# Editing an antibody against a FlgD/Vpr Ig-like domain

The antibody in this story covers a patch of strands and adjoining loops where aromatic side chains lie among positively charged ones. That surface belongs to a FlgD/Vpr Ig-like domain-containing protein from Candidatus Marinimicrobia.

Target: MKIRHCCVIFNAAWSEGTDFITSINDEPDHILPIDHLVLRNYPNPFNPSTTLRYSLPEKSQVTLVIFDIRGNAIRTIKEGDLSSGWHEWLWDGRGESGQLVATGIYFARLQAGANSRVIKMVYLK

Starting antibody Fv: VH: EVQLVESGGGLVQPKGSLKLSCATSGFTFSDYTMHWVRQAPGKDLEWVARILIKKYNYATYYAASVKDRITISRDDSQSMLYLEMNSLRSEDTAMYYCVRLNDYGAGDRFDFWGQGTTLTVSS VL: EIQMTQTTSSLSASLGDRVTISCRASQDVEDELNWYQQQPDGAVKLLIYYSFLLHSGVPSRFSGSGSGTDYSLTITNLEQEDIATYFCQQSFSSPWTFGGGTKLEIK

The predicted pose of the binder on its target:
């Protein structure tokens, strides 16, 4: 499935957010607020590394967890309090023990305070 | 085994008050965000309220339809969930379910539901 | 808030049949979509979460699919115990909302 508008917007945000000649930051009055979490990974499918990028609409206590298809947590990252805006974390395809995971479907769960977002990721060796 | 048992329903007059209870067992109650969901006769299921765990200072959230008339609370030492309702209206007539949020793994879902308790507001 | 629509309110089928129940969201819910079974006595249990993941103890003849705004629950080899009302529910955006339900009857 091809992502038409999402990929274009995501790539712009991925490259480092808005970068206008006249403004480094967006004006608050002209920005539609993100009223929910955003979580994406790239590349997908991945081998063996993928970068998770996420947007926080407000300062939040963040935990990222990678789950396998059986629901087992295979990697946990506690980021603590993070500011609003975009953040990223590289997953090298390894579980807590340092072993590479098998080919298959994985889920990334972002927990930001009381809110969460989940995405499906595909590992293809 | 996980059990959720609601009680305290019954027939009440308009503008009256009622407190529903949910007794829980078979799991560590203090680890779970808890919700109330209701279903009026012949109507859709409607989320009513939730209360978070101690880690999040027991924060509470309410549906717009019931805000300012109800209070959700919990007692972790007794493994009890409560819903106190005031200024009751005929549209509050429903089956009320105590539900447990499972927020582990790939998605948030209500993995255990009580049997429900019926509240009838006479019109 | 996100509105969930199940256009089929009642469905009749024979034992052994395959049925599909549809659910449409008013906006993309990014696979954060659950399915519940409500028995005639009012008891509710989880069947499917995150669009396609089978809850523990649910028979494999239940399955979920879909993406974006369109989701489906499929039941194969219908059995008598499958007489129930089936609800979808989105967990993408607060407040979490339910579909109107599809009542399944065995003829």
């Amino acid at each position: 499935m091809k992502i038409r508008h999402c990929c274009v917007i995501f790539n712009a945000a991925w490259s480092e957010g808005t970068d206008f000649i006249t403004s480094i930051n967006d004006e608050p009055d002209h920005i539609l607020p993100i009223d929910h979490l955003v979580l994406r990974n790239y590349p997908n499918p991945f081998n063996p590394s993928t970068t998770l990028r996420y947007s926080l609409p407000e300062k939040s206590q963040v935990t990222l967890v990678i789950f396998d298809i059986r629901g087992n947590a295979i990697r946990t990252i506690k980021e603590g309090d993070l500011s609003s805006g975009w953040h990223e974390w590289l997953w090298d395809g390894r579980g807590e023990s340092g072993q590479l995971v098998a080919t298959g479907i994985y889920f990334a769960r972002l927990q930001a305070g009381a809110n969460s977002r989940v995405i499906k990721m595909v590992y293809l060796k | 085994e996980v059990q959720l048992v609601e009680s305290g329903g019954g027939l009440v007059q308009p503008k009256g008050s009622l407190k529903l209870s949910c007794a829980t067992s078979g799991f560590t109650f203090s680890d779970y965000t808890m919700h109330w969901v209701r279903q009026a006769p012949g109507k859709d299921l409607e989320w009513v309220a939730r209360i978070l765990i101690k880690k999040y200072n027991y924060a509470t959230y309410y549906a717009a339809s019931v805000k300012d008339r109800i209070t959700i609370s919990r007692d972790d030492s007794q493994s009890m969930l409560y819903l106190e309702m005031n200024s009751l209206r005929s549209e509050d007539t429903a089956m009320y379910y105590c539900v447990r949020l499972n927020d582990y793994g790939a998605g948030d879902r209500f993995d255990f539901w009580g049997q429900g308790t019926t509240l009838t507001v006479s019109s | 808030e996100i509105q969930m629509t199940q256009t089929t309110s009642s469905l009749s089928a024979s034992l052994g049949d395959r049925v599909t129940i549809s659910c449409r969201a008013s906006q993309d819910v990014e696979d954060e979509l659950n399915w519940y079974q409500q028995q005639p006595d009012g008891a509710v249990k989880l069947l499917i979460y995150y669009s396609f993941l089978l809850h523990s103890g649910v028979p494999s003849r239940f399955s979920g699919s879909g993406s974006g705004t369109d989701y489906s629950l499929t039941i194969t080899n219908l059995e008598q115990e499958d007489i129930a009302t089936y609800f979808c529910q989105q967990s993408f955006s607060s407040p979490w909302t339910f579909g109107g339900g599809t009542k399944l009857e065995i003829k």

Every structure and outcome here is a computer prediction, not a laboratory measurement. Numbering runs sequentially along each chain, and residues without a heavy-chain or light-chain label belong to the target. Each variant is built on and compared with the reference, the best design so far.

## 1. An aromatic, an acid and a leucine

Q: Heavy-chain Tyr104 rests on Phe67, light-chain Glu30 pairs with Arg40, and light-chain Leu53 meets Phe107. After changing tyrosine 104 to aspartate, glutamate 30 to alanine and leucine 53 to phenylalanine, does binding go down?

A: Yes, predicted binding falls sharply, with no reliable pose. Losing an aromatic contact and a salt bridge could both hurt, but their effects cannot be separated.

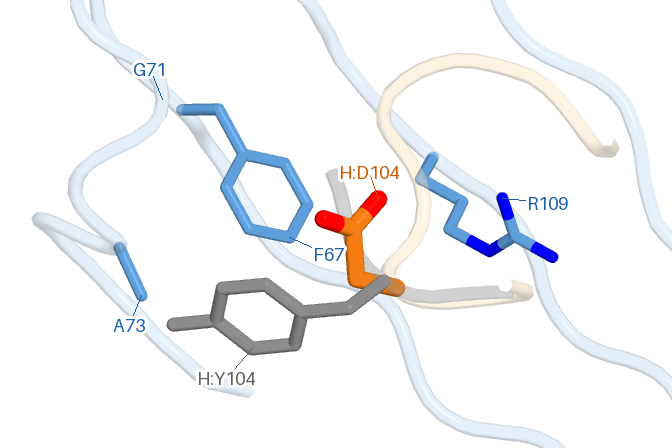
Heavy-chain tyrosine 104 to aspartate, overlaid on the earlier pose near Phe67 and Arg109, with the old side chain gray, the new orange and target residues blue. The close-ups each come from a single predicted structure, whose polar contacts are dashed; the text goes by what most predictions agree on, which may be fewer bonds.

## 2. Around Phe107 and Arg109

Q: Heavy-chain Asp103 hydrogen-bonds to Arg109 through its backbone. Light-chain Tyr50 and Phe52 flank Phe107, also reaching Val118 and Lys120 respectively. Do aspartate 103 to glutamate, tyrosine 50 to arginine and phenylalanine 52 to valine compromise binding?

A: Yes, severely in the prediction, and the placement becomes uncertain. Removing both rings probably leaves Phe107 poorly covered.

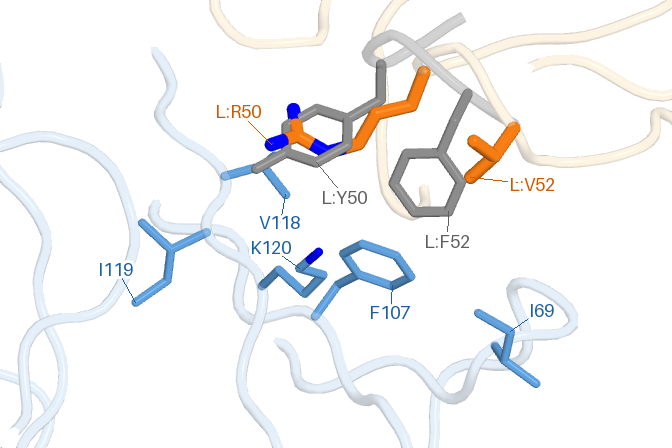
Light-chain tyrosine 50 to arginine and phenylalanine 52 to valine, near Phe107, Val118 and Lys120.

## 3. Heavy-chain position 106

Q: Heavy-chain Ala106 sits against Phe107. Would alanine 106 to threonine strengthen the grip?

A: No, the modelled grip weakens greatly, leaving no trustworthy pose. The site may be too tight for a branched, polar side chain.

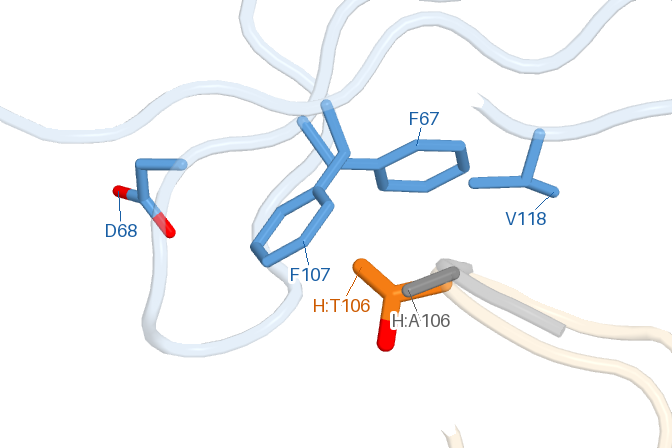
Heavy-chain alanine 106 to threonine, near Phe67 and Phe107.

## 4. Heavy-chain position 105

Q: The backbone of heavy-chain Gly105 hydrogen-bonds to Arg109. Could glycine 105 to isoleucine cost some grip?

A: Yes, the predicted grip loosens drastically, and no clear pose emerges. Isoleucine branches right beside the backbone, which may strain this loop.

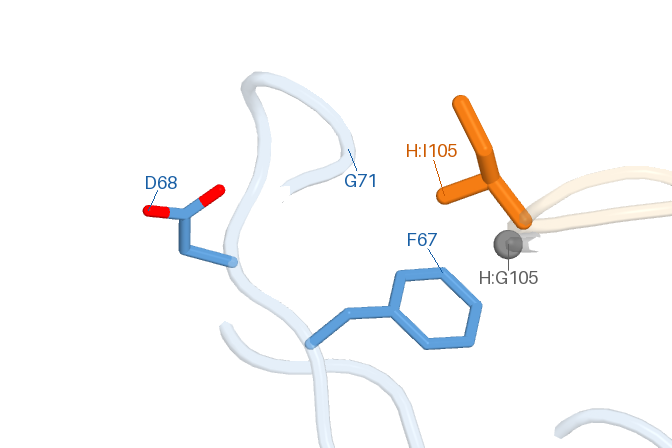
Heavy-chain glycine 105 to isoleucine, near Phe67, Asp68 and Gly71.

## 5. Heavy-chain loops

Q: Heavy-chain Ile53 has no lasting contact, Gly105 bonds to Arg109, and Asp108 engages Arg109 and Ser116. With isoleucine 53 to proline, glycine 105 to phenylalanine and aspartate 108 to glutamate, all heavy-chain, does the antibody hold on as well?

A: Yes, and far better by prediction, so this becomes the reference. The pose shifts, and heavy-chain Phe105 nestles against Phe67, Arg70, Gly71 and Phe107. Heavy-chain Glu108 only brushes Ser116, while heavy-chain Asp103 takes over the Arg109 salt bridge. The proline stays clear of the target. A flat ring plausibly suits this aromatic patch where isoleucine does not, though no edit is tested alone.

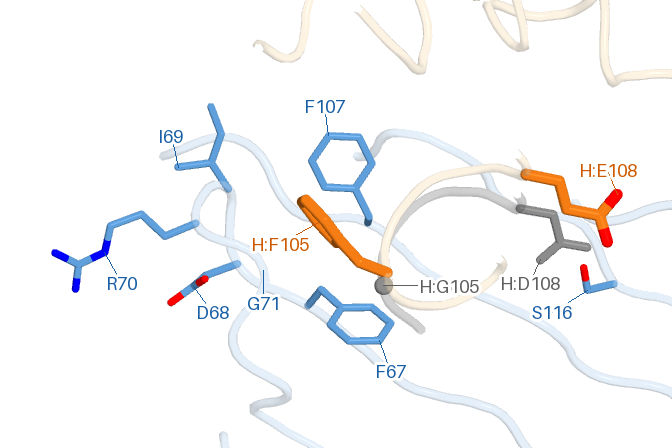
Heavy-chain glycine 105 to phenylalanine and aspartate 108 to glutamate, with Phe67, Arg70, Gly71, Phe107 and Ser116.

## 6. Light-chain acids and a tyrosine

Q: Light-chain Glu30 pairs with Arg40, light-chain Asp31 grazes Lys120, and light-chain Tyr50 covers Phe107 and Val118. After glutamate 30 to tryptophan, aspartate 31 to tryptophan and tyrosine 50 to valine, does binding drop?

A: Yes, computed binding drops steeply, without a dependable pose. Bulky neutral rings probably substitute poorly for acids facing positive charges, and valine offers less cover than tyrosine.

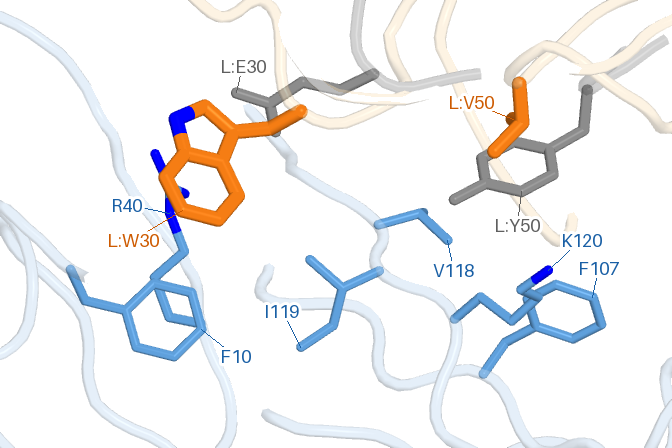
Light-chain glutamate 30 to tryptophan and tyrosine 50 to valine, near Arg40, Phe107 and Val118.

## 7. Two phenylalanines and a leucine

Q: Heavy-chain Leu52 skims Ala114, heavy-chain Phe105 lies in the Phe67 patch, and light-chain Phe52 meets Phe107 and Lys120. Do leucine 52 to glycine, phenylalanine 105 to proline and phenylalanine 52 to isoleucine compromise binding?

A: Yes, predicted binding suffers badly, in a different pose. The glycine makes no lasting contact. The proline touches Phe67 and bonds to Arg109 through its backbone, while the isoleucine meets Ile105 and Phe107. The lost reach of the rings is a likely cost.

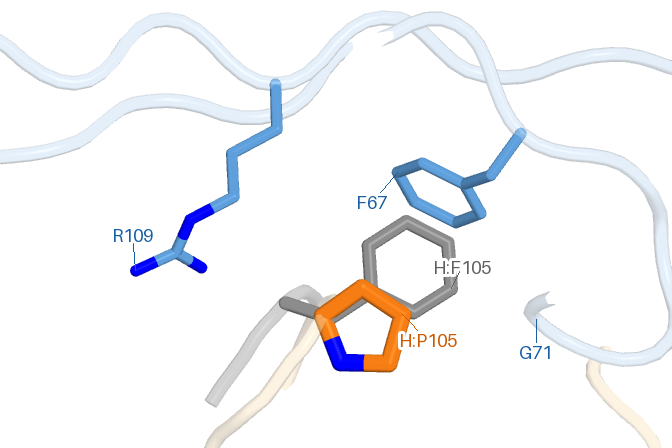
Heavy-chain phenylalanine 105 to proline, with the old binder overlaid on the new pose, near Phe67, Gly71 and Arg109.

## 8. Across the light-chain loops

Q: Light-chain Asp31 grazes Lys120, light-chain Tyr50 covers Phe107 and Val118, and light-chain Phe92 leans on Arg117. Would aspartate 31 to serine, tyrosine 50 to aspartate and phenylalanine 92 to tryptophan strengthen the grip?

A: No, the expected grip is much weaker and the pose unresolved. A charge against greasy Phe107 and Val118 is one plausible cause.

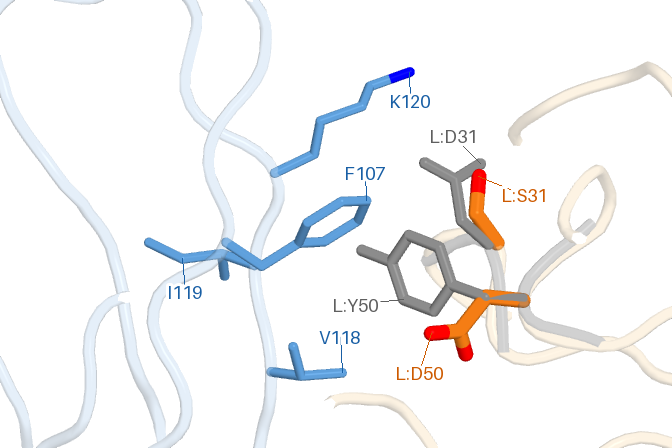
Light-chain tyrosine 50 to aspartate and aspartate 31 to serine, overlaid on the earlier pose near Phe107, Val118 and Lys120.

## 9. Rearranging charges

Q: Heavy-chain Leu52 skims Ala114, heavy-chain Asp103 pairs with Arg109, and light-chain Tyr50 covers Phe107 and Val118. Could leucine 52 to arginine, aspartate 103 to asparagine and tyrosine 50 to glutamate cost some grip?

A: Yes, much of the predicted grip goes, along with any convincing pose. Asparagine cannot form the salt bridge, and glutamate probably suits the hydrophobic patch poorly.

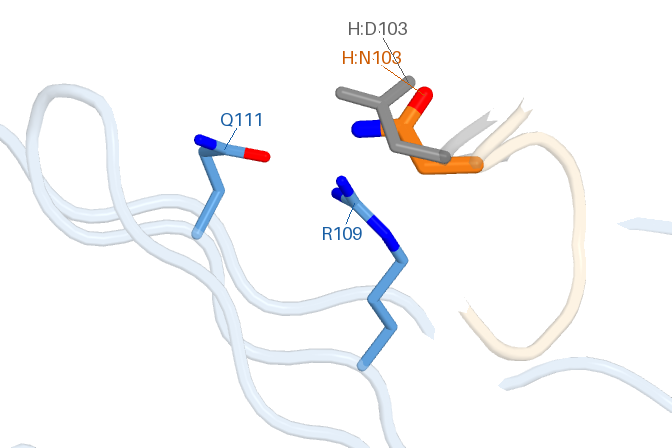
Heavy-chain aspartate 103 to asparagine, overlaid on the earlier pose near Arg109 and Gln111.

## 10. Beside Phe67

Q: Heavy-chain Tyr104 and Phe105 both meet Phe67, while heavy-chain Leu52 skims Ala114. With leucine 52 to tyrosine, tyrosine 104 to glutamine and phenylalanine 105 to valine, does the antibody hold on as well?

A: No, the modelled hold is far poorer, with no settled pose. Phe67 loses its aromatic partners, and valine branches as isoleucine does, so both changes may contribute.

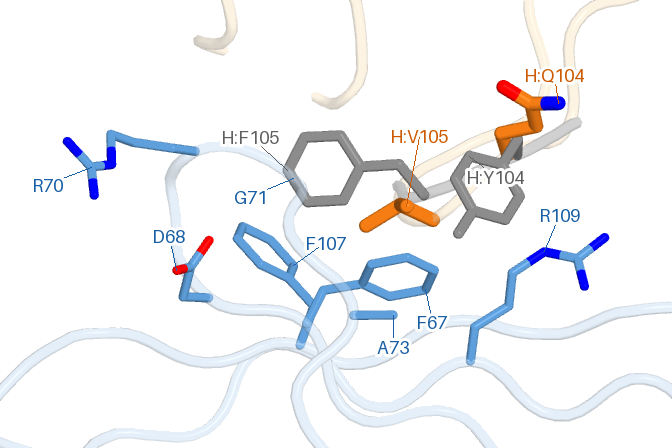
Heavy-chain phenylalanine 105 to valine and tyrosine 104 to glutamine, overlaid on the earlier pose near Phe67, Phe107 and Arg109.

## 11. Light-chain positions 31, 53 and 92

Q: Light-chain Asp31 grazes Lys120, light-chain Leu53 brushes Ile69 and Phe107, and light-chain Phe92 leans on Arg117. After aspartate 31 to threonine, leucine 53 to phenylalanine and phenylalanine 92 to tyrosine, does binding go down?

A: Yes, predicted binding plunges, and the pose is uncertain. The contacts do not readily explain so large a loss from modest edits.

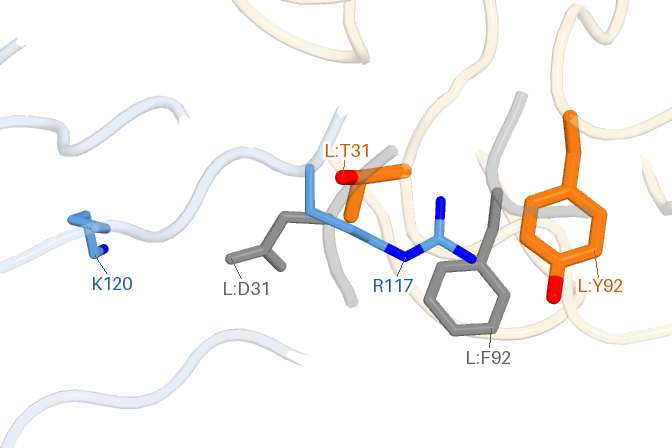
Light-chain phenylalanine 92 to tyrosine and aspartate 31 to threonine, near Arg117 and Lys120.

## 12. Heavy-chain position 108

Q: Heavy-chain Glu108 only brushes Ser116. Does glutamate 108 to histidine compromise binding?

A: No, it strengthens predicted binding, and this variant becomes the reference. The histidine hydrogen-bonds to Ser116, and light-chain Tyr50 gains a hydrogen bond to the Lys120 backbone. The gain belongs to this edit, probably because histidine reaches the serine at a better angle.

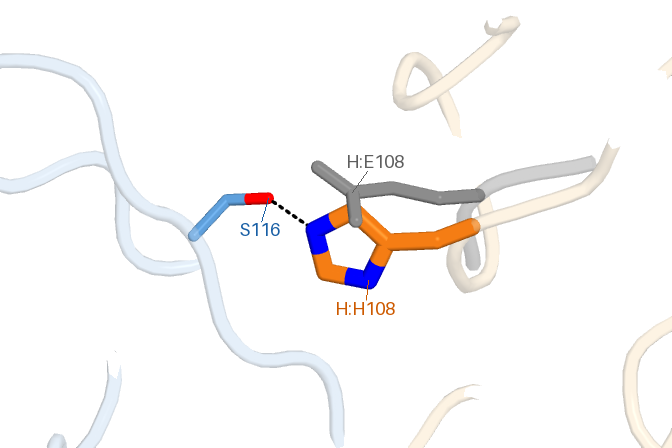
Heavy-chain glutamate 108 to histidine, beside Ser116.

## 13. Heavy-chain position 104

Q: Heavy-chain Tyr104 rests on Phe67. Would tyrosine 104 to glycine strengthen the grip?

A: No, the computed grip weakens severely, with no credible pose. This lone edit suggests that the ring matters, either by covering Phe67 or by steadying the loop.

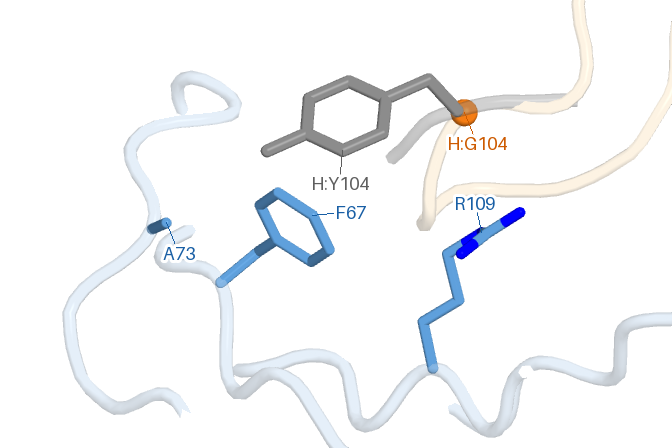
Heavy-chain tyrosine 104 to glycine, overlaid on the earlier pose near Phe67, Ala73 and Arg109.

## 14. A lysine and two aspartates

Q: Heavy-chain His108 bonds to Ser116, while light-chain His55 and Ser93 have no lasting contacts. Could histidine 108 to lysine, histidine 55 to aspartate and serine 93 to aspartate cost some grip?

A: No, the predicted grip tightens, giving a new reference. The lysine hydrogen-bonds to both the side chain and backbone of Ser116, and heavy-chain Asp103 now bonds to that serine too. Light-chain Asp93 touches and hydrogen-bonds to His36, while light-chain Asp55 stays out of contact. The added polar links probably help, though credit cannot be divided.

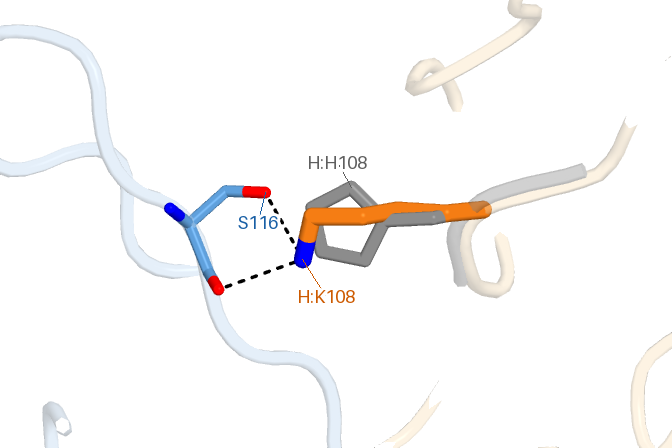
Heavy-chain histidine 108 to lysine, beside Ser116.

## 15. The third loop of each chain

Q: Heavy-chain Leu101 has no lasting contact, heavy-chain Tyr104 rests on Phe67, and light-chain Asp93 bonds to His36. With leucine 101 to isoleucine, tyrosine 104 to glycine and aspartate 93 to serine, does the antibody hold on as well?

A: No, it is predicted to hold far less well. The pose shifts, the glycine backbone bonds to Arg109, and light-chain Leu53 settles against Ile69. Neither the isoleucine nor the serine engages the target. Losing the tyrosine, damaging alone in variant 13, probably contributes.

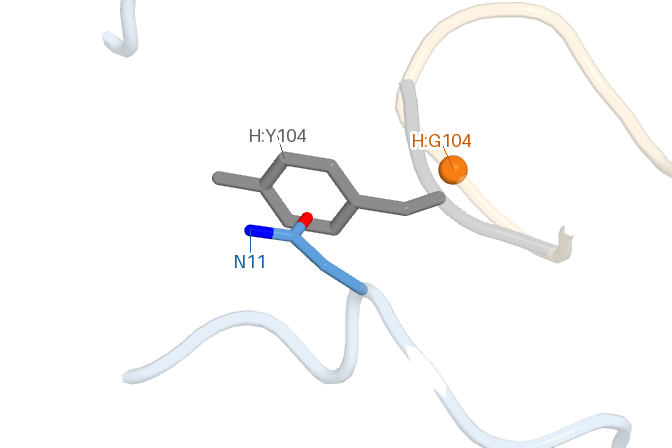
Heavy-chain tyrosine 104 to glycine, with the old binder overlaid on the new pose and Asn11 shown.

## 16. The polar network

Q: Heavy-chain Asp103 engages Arg109 and Ser116, heavy-chain Lys108 bonds to Ser116, and light-chain Glu32 pairs with Arg117. After aspartate 103 to tryptophan, lysine 108 to serine and glutamate 32 to tyrosine, does binding go down?

A: Yes, modelled binding falls a long way, and the pose shifts. The tryptophan only skims Arg109 and Ser116, and the serine loses contact. The tyrosine lies against Arg117 and bonds to the Val118 backbone, but light-chain Phe92 loses its backbone bond to Arg117. The new contacts apparently cannot replace the lost salt bridges and hydrogen bonds.

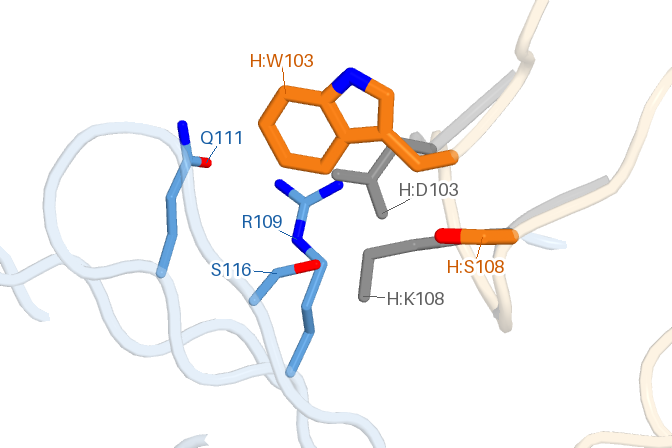
Heavy-chain aspartate 103 to tryptophan and lysine 108 to serine, near Arg109, Gln111 and Ser116.

## What this target wants

Variant 14 is the best design overall, with a confidently modelled interface and far better predicted binding than the start. It carries heavy-chain Pro53, Phe105 and Lys108, plus light-chain Asp55 and Asp93.

Final sequence: VH: EVQLVESGGGLVQPKGSLKLSCATSGFTFSDYTMHWVRQAPGKDLEWVARILPKKYNYATYYAASVKDRITISRDDSQSMLYLEMNSLRSEDTAMYYCVRLNDYFAGKRFDFWGQGTTLTVSS VL: EIQMTQTTSSLSASLGDRVTISCRASQDVEDELNWYQQQPDGAVKLLIYYSFLLDSGVPSRFSGSGSGTDYSLTITNLEQEDIATYFCQQSFDSPWTFGGGTKLEIK

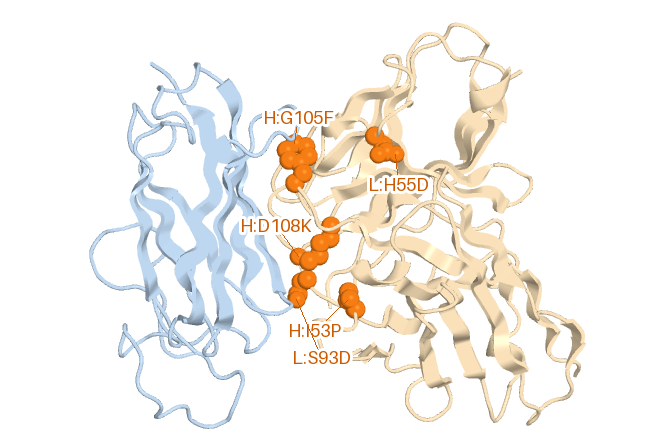
The final complex, with the target pale blue, the binder pale orange and side chains that differ from the start as orange spheres.

The predictions favor an aromatic center: heavy-chain Tyr104 and Phe105 against Phe67, and light-chain Tyr50 and Phe52 against Phe107, with small heavy-chain Ala106 alongside.

Around it, they favor acids facing the target's positive charges. Heavy-chain Asp103 pairs with Arg109, and light-chain Glu30, Asp31 and Glu32 pair with Arg40, Lys120 and Arg117 respectively. Light-chain Asp93 reaches His36, and light-chain Phe92 lies against Arg117. Heavy-chain position 108 does best with a side chain that can donate a hydrogen bond and reach Ser116, such as histidine or lysine.

The clearest things to avoid, each tested alone, are heavy-chain glycine at 104, isoleucine at 105 and threonine at 106. Replacing light-chain Tyr50 or neutralizing the interface acids also goes with poor predictions, though only ever alongside other edits.